# Designing a minibinder against holo-[acyl-carrier-protein] synthase

A phenylalanine sits on a helix of bacterial holo-[acyl-carrier-protein] synthase, at a site that also takes in charged side chains and a glycine-rich loop. Here we follow a 65-residue minibinder as a script edits it against that site. Nothing is measured in a lab: all structures and binding effects are model predictions.

The target: MIIGVGTDLVEIARIAQSIERLGERFIDRILTAAEKERWSEISNLEKANSFVAKRFAAKEAAVKALGTGIGLGVSFQHFNVSNLPSGQPVLTVDESIIARYDFPVSWHLSLTDEKAYAQAFVILESK

The starting binder: QDLTPEERKALYDFFKEEAKERLKNPKHVEEIADFVILMLYVYAPEEAVRRIKERLEQVVEIENQ

Structure prediction before any mutation:
């Protein structure tokens, strides 16, 4: 059963400007430690900015998919985006977020970027 | 259209004050203030304001349950 869906669209240039203006404080607010380590290894600035934009969009979409009954304490740090060997993105969510459900849940994530924008689509469903 | 630094500060102050007036828990006020900063930097102004208003209403409803 689908519990929620979420989408988000993020202008990559706005992410780039935010990094430039706020520095690591902005990064530390959005990326997990694992994601920040990966981000720091990206030498191409355009790709590094897209990496952050994709994760911002993914986490915004995930929070929208939660939609109801999630009180405070939900932060970007509760969500982590990794990749399978195939390159397929995977969303993992901190246990404190999903503990409110008395049943197991599954998260589905699709990410894309086009020239100026990063887009994420998230489905949250009960198993 | 992007916000000037002065406009961004004015919107931040406005929404933080709204949160203080409508929310009981100071931790919730701080979380709204943090959310406002992100929205004002990442999204175009009209979209940022829409998202901030929506989030504030959600938190108000949670506190009233």
């Amino acid at each position: 059963m689908i519990i929620g869906v979420g989408t988000d669209l993020v202008e990559i240039a706005r992410i780039a400007q935010s990094i430039e203006r706020l520095g690591e404080r902005f990064i530390d607010r959005i990326l997990t430690a694992a994601e920040k380590e990966r981000w720091s290894e990206i030498s191409n600035l355009e790709k590094a900015n897209s990496f952050v934009a994709k994760r911002f969009a993914a986490k915004e979409a995930a929070v929208k998919a939660l939609g109801t009954g999630i009180g405070l304490g939900v932060s970007f740090q509760h969500f982590n985006v990794s990749n399978l060997p195939s390159g397929q993105p995977v969303l993992t969510v901190d246990e404190s977020i999903i503990a409110r459900y008395d049943f197991p849940v599954s998260w589905h994530l699709s990410l894309t970027d086009e020239k100026a924008y990063a887009q994420a689509f998230v489905i949250l469903e009960s198993k | 259209q992007d916000l000037t630094p002065e406009e961004r500060k004015a919107l931040y102050d406005f929404f933080k004050e709204e949160a203080k007036e409508r929310l009981k828990n100071p931790k919730h006020v701080e979380e709204i203030a943090d959310f406002v900063i992100l929205m004002l930097y990442v999204y175009a102004p009209e979209e940022a304001v829409r998202r901030i208003k929506e989030r504030l209403e959600q938190v108000v409803e949670i506190e009233n349950q």

At the outset, the binder's second helix lays L38 and V42 against the target's F26 and F56, while its third helix offers R51 to the target's D8 and E60. Each mutant is made from, and compared with, the best design so far. Edited positions always belong to the binder.

## 1. Positions 28 and 38

Are H to Y at position 28 and L to I at position 38 good or bad for binding? Neither, the model predicts, so the starting design stays.

Tyrosine leans on target L72 just as histidine does. Isoleucine keeps target F56 and F76 but trades F26 and R29 for I30, and the binder's backbone gains hydrogen bonds to target R14. These shifts may cancel out.

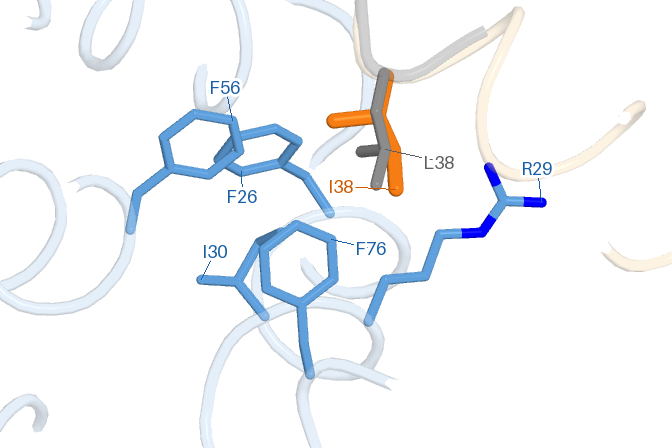
L to I at position 38 near target F26, R29, I30, F56 and F76, with the old side chain gray, the new one orange and the target blue. Here and below, any dashes link polar atoms that lie close in one sampled model; the discussion ignores those that don't recur across predictions.

## 2. Position 37

Where does I to W at position 37 belong: stronger binder, weaker binder or no change? Stronger, by prediction, and it becomes the best design so far.

Isoleucine has no lasting contact here, whereas tryptophan spreads across target L22, R25, F26 and R29. Its broad ring probably suits both the hydrophobic residues and the long arginine stems. Binder L38 also reaches target I30.

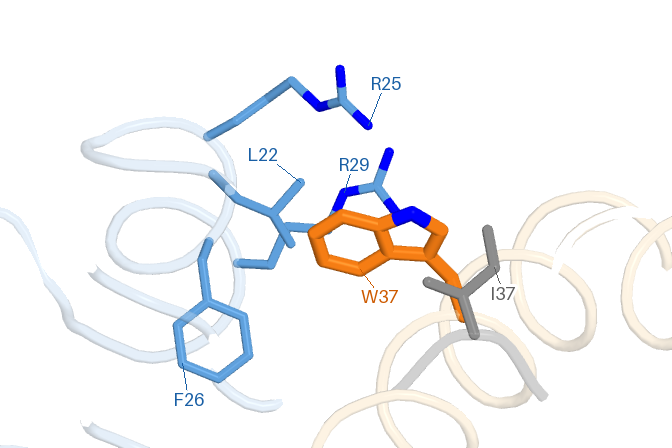
I to W at position 37, with target L22, R25, F26 and R29.

## 3. Positions 43 and 44

With Y to F at position 43 and A to F at position 44, is the binder stronger or weaker? Far weaker, the model says, and we keep neither edit.

The mutant cannot be placed reliably on the target. Phenylalanine lacks the hydroxyl that tyrosine offers to target D8, and a large ring replaces an alanine that only grazes target R14. Either could be responsible.

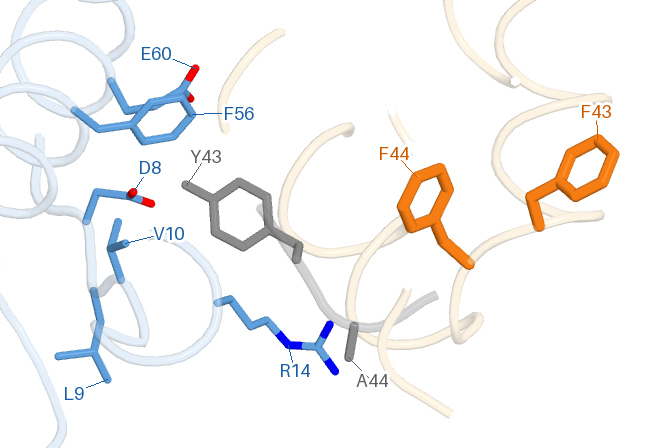
Y to F at position 43 and A to F at position 44, overlaid on the earlier pose near target D8, V10, R14 and F56.

## 4. Position 31

Is E to Q at position 31 good or bad for binding? Predicted binding is about level, so glutamate stays.

Glutamate hydrogen-bonds to the backbone of target L72 and G73, and glutamine keeps only the G73 bond. A few contacts elsewhere also lapse, yet this design appears to tolerate the neutral amide.

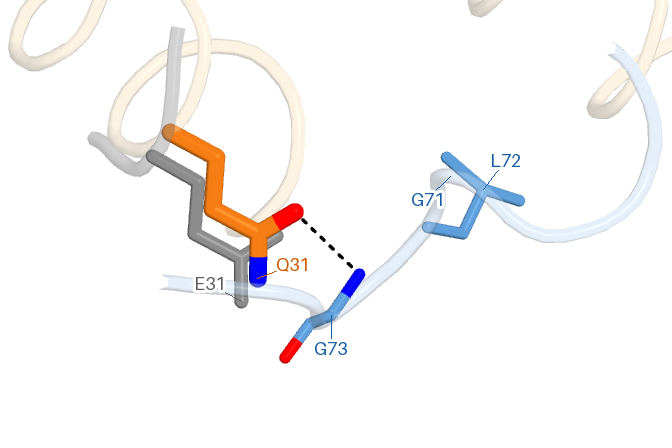
E to Q at position 31, with target G71, L72 and G73.

## 5. Positions 44 and 58

Stronger, weaker or unchanged: where do A to L at position 44 and Q to L at position 58 fall? Much weaker in the prediction, so both are dropped.

No dependable pose emerges. The original residues only brush target R14 and T68 respectively, so lost contacts explain little, and this pair cannot tell us which leucine is the trouble.

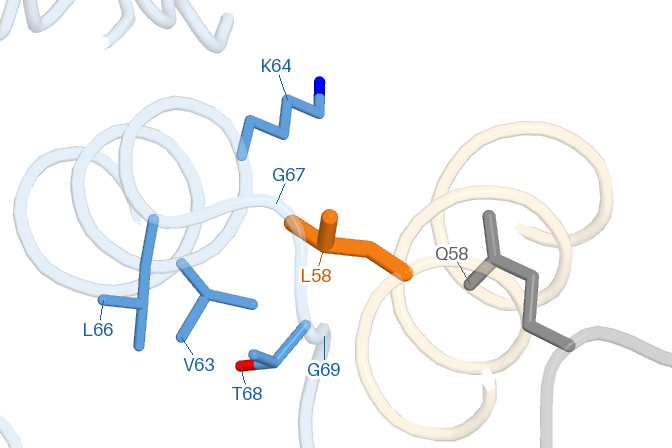
Q to L at position 58, overlaid on the earlier pose near target K64, G67, T68 and G69.

## 6. Positions 34 and 43

Do D to I at position 34 and Y to H at position 43 make a stronger binder or a weaker one? A far weaker one is predicted, and it is set aside.

Isoleucine cannot form aspartate's salt bridge to target R29, and histidine may not reproduce tyrosine's hold on target D8, V10 and F56. With the pose uncertain, the blame cannot be divided.

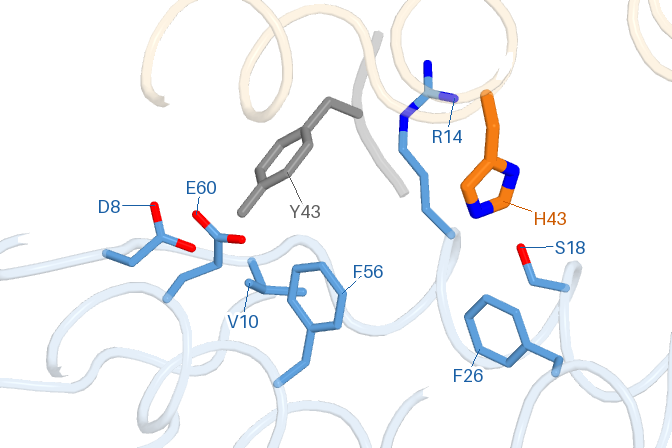
Y to H at position 43, overlaid on the earlier pose near target D8, V10 and F56.

## 7. Position 44

Is A to L at position 44, by itself, good or bad for binding? Very bad, according to the model, so alanine stays.

This edit alone is enough to leave the binder without a convincing pose, which could account for mutant 5. Perhaps the binder's loop has no room for leucine beside target R14.

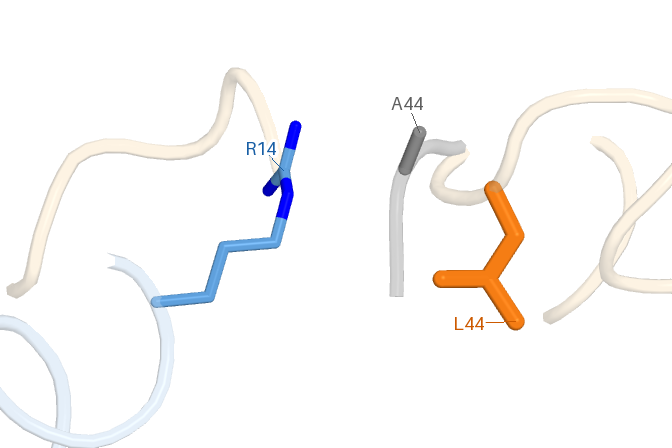
A to L at position 44, overlaid on the earlier pose beside target R14.

## 8. Positions 31 and 38

How should we sort E to Y at position 31 with L to I at position 38: stronger, weaker or no change? No real change is predicted, and neither is kept.

Tyrosine gives up glutamate's backbone hydrogen bonds and rests against target V74, S75 and F76. Isoleucine again lets go of target F26 and R29. Binder R55 swaps its bonds to the glycine-rich loop for a salt bridge with target E60, so gains may offset losses.

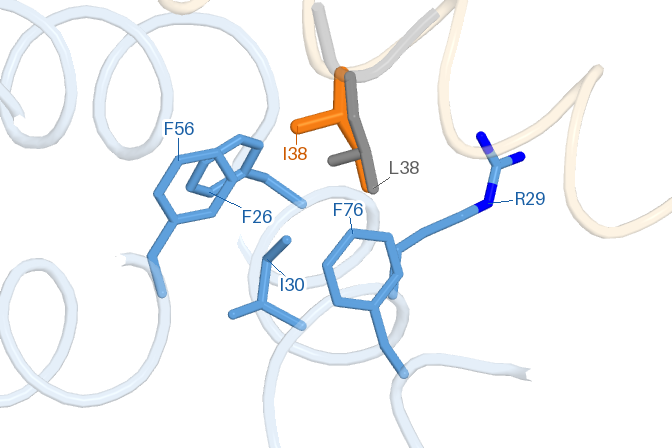
L to I at position 38, with target F26, R29, I30, F56 and F76.

## 9. Positions 42 and 43

Which describes V to A at position 42 with Y to K at position 43, stronger or weaker? Stronger, the model predicts, and both edits are carried forward.

Lysine turns the hydrogen bond with target D8 into a salt bridge, bonds to the backbone of target L9 and still lies against F56. Alanine loses target I15 but keeps F26 and F56. The charge pairing is a plausible reason, though neither edit is tested alone. Meanwhile, binder E31 loosens its hold on the target's loop.

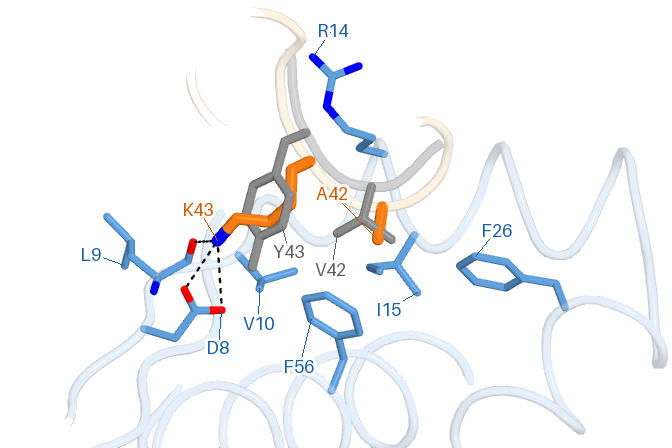
V to A at position 42 and Y to K at position 43, with target D8, L9, I15, F26 and F56.

## 10. Position 44

Good or bad for binding: A to V at position 44? Bad, by a wide predicted margin, and it is discarded.

Valine makes only glancing contact with target E11 and R14, and the whole binder shifts. Its W37 leaves target R25, and its R51 no longer nestles against target E60 and K64. A branched side chain seems to fit this loop poorly.

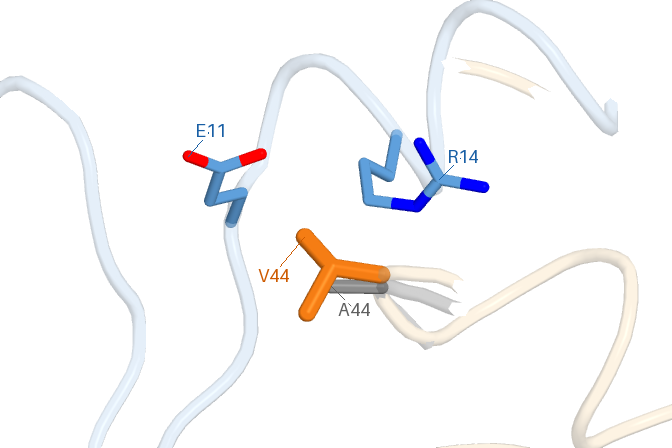
A to V at position 44, with target E11 and R14.

## 11. Position 55

Does R to Q at position 55 count as stronger, weaker or no change? Far weaker in the model, so arginine stays.

Arginine only skims target G67, I70, G73 and V74, yet with glutamine the pose becomes unreliable. Such light contacts do not explain so large a drop.

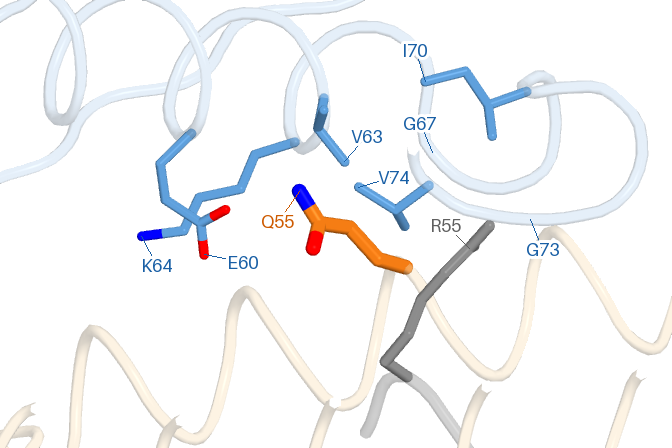
R to Q at position 55, overlaid on the earlier pose near target G67, I70, G73 and V74.

## 12. Positions 28 and 31

Is a mutant with H to F at position 28 and E to Q at position 31 stronger or weaker? Much weaker, by prediction, and we keep neither edit.

Histidine rests on target L72, while glutamate now just brushes L72 and G73. Both replacements look mild, but the model finds no trustworthy placement, and the old contacts do not say why.

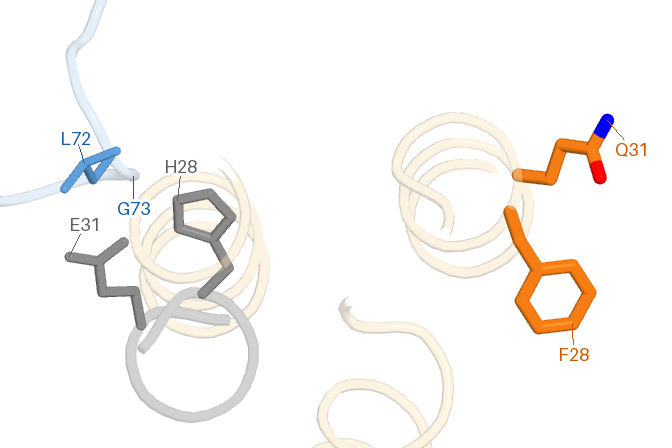
H to F at position 28 and E to Q at position 31, overlaid on the earlier pose near target L72 and G73.

## 13. Position 31

Is E to Q at position 31 alone good or bad for the best design so far? Very bad, the model predicts, so glutamate remains.

The pose is again uncertain, so mutant 12 needs no help from phenylalanine to fail. The same edit is neutral in mutant 4, before positions 42 and 43 change. With the grip on target L72 and G73 already loose, this design may have less to spare.

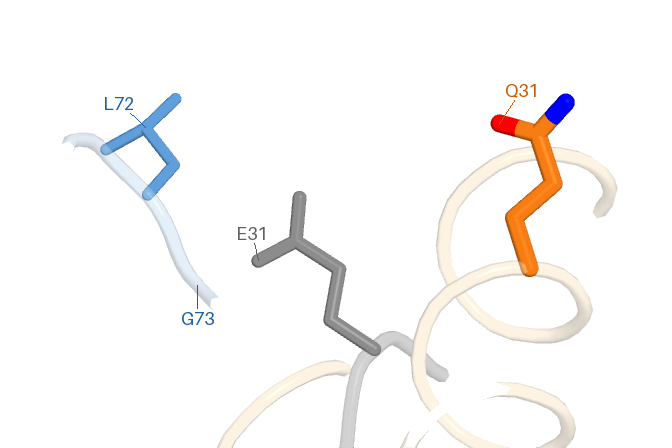
E to Q at position 31, overlaid on the earlier pose near target L72 and G73.

## 14. Positions 44 and 55

Where do A to P at position 44 and R to Q at position 55 land: stronger, weaker or unchanged? Stronger in the prediction, making this the best design so far.

Proline settles against target R14. Glutamine hydrogen-bonds to the backbone of target T68 and I70, and binder E31 and F35 regain their hold on that loop. Since glutamine alone fares so badly in mutant 11, proline evidently changes what it can do. The compact ring may steady the binder's loop where leucine and valine disturb it, though proline is not tested alone.

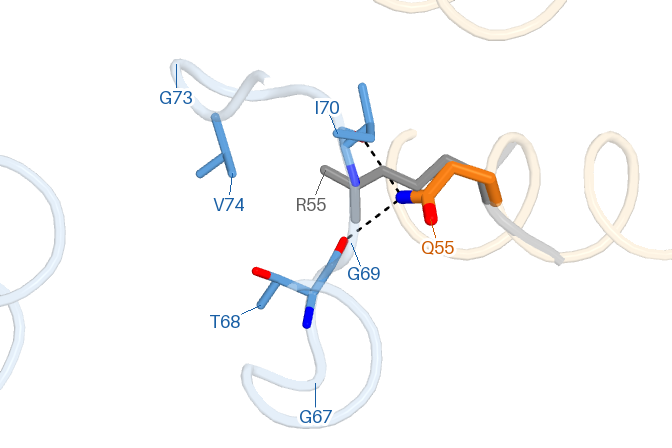
R to Q at position 55, with target G67, T68, G69, I70, G73 and V74.

## 15. Positions 31 and 55

Stronger or weaker: E to N at position 31 with Q to S at position 55? Neither; predicted binding is about equal, and the edits are not adopted.

Serine loses glutamine's hydrogen bonds and hardly reaches target I70. Asparagine moves the backbone bonding from target L72 and G73 to I70 and V74, which may compensate.

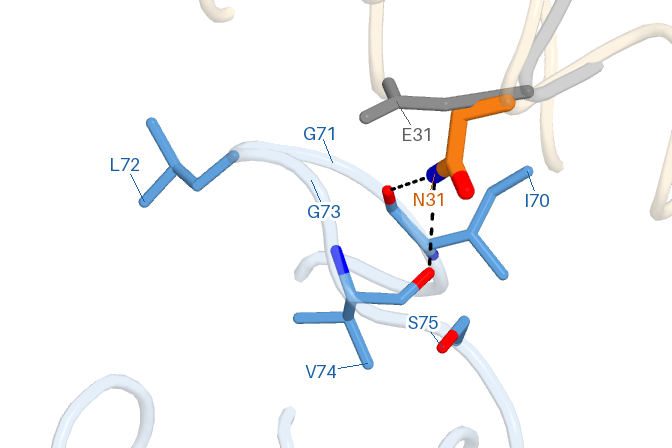
E to N at position 31, with target I70, G71, L72, G73 and V74.

## 16. Positions 31 and 35

Are E to Q at position 31 and F to I at position 35 good or bad for binding? Bad, with a large predicted loss, so both are dropped.

Glutamine still touches target G71 but loses the backbone hydrogen bonds to L72 and G73. Isoleucine keeps phenylalanine's contact with target I70, using a smaller side chain. Either edit could weaken the hold on this loop.

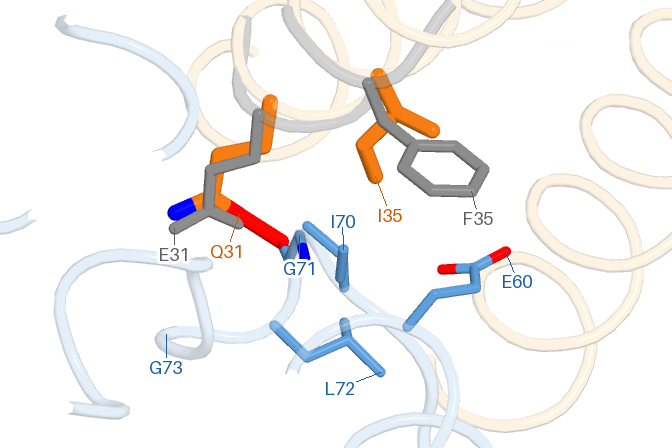
E to Q at position 31 and F to I at position 35, with target I70, G71, L72 and G73.

## What this target wants

The best design overall is mutant 14, carrying W37, A42, K43, P44 and Q55. It is predicted to bind far better than the start, with a confidently modelled interface.

Its sequence: QDLTPEERKALYDFFKEEAKERLKNPKHVEEIADFVWLMLYAKPPEEAVRRIKEQLEQVVEIENQ

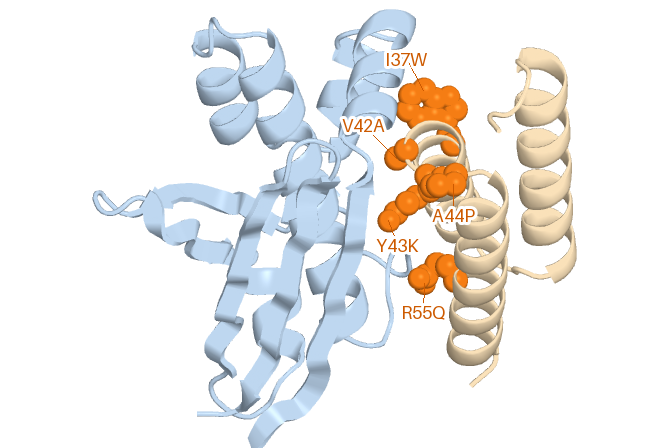
The final complex, with the target pale blue, the binder pale orange and the side chains that differ from the start as orange spheres.

The predictions favor a hydrophobic face on the binder's second helix. A large aromatic at position 37 covers target L22, R25, F26 and R29, while L38, Y41 and a small A42 gather around target F26 and F56.

Around that face, they favor complementary charges: binder K43 with target D8, D34 with target R29, R51 with target E60, and D2 with target R14 and R21. Along the target's glycine-rich loop, the favored design bonds to the backbone through polar side chains at positions 31, 55 and 58, and meets I70 and L72 with hydrophobic F35, V59 and I62.

The predictions argue against leucine or valine at position 44, where alanine or proline fits. They also warn against glutamine at 31 once A42 and K43 are in place, and against glutamine at 55 without proline at 44.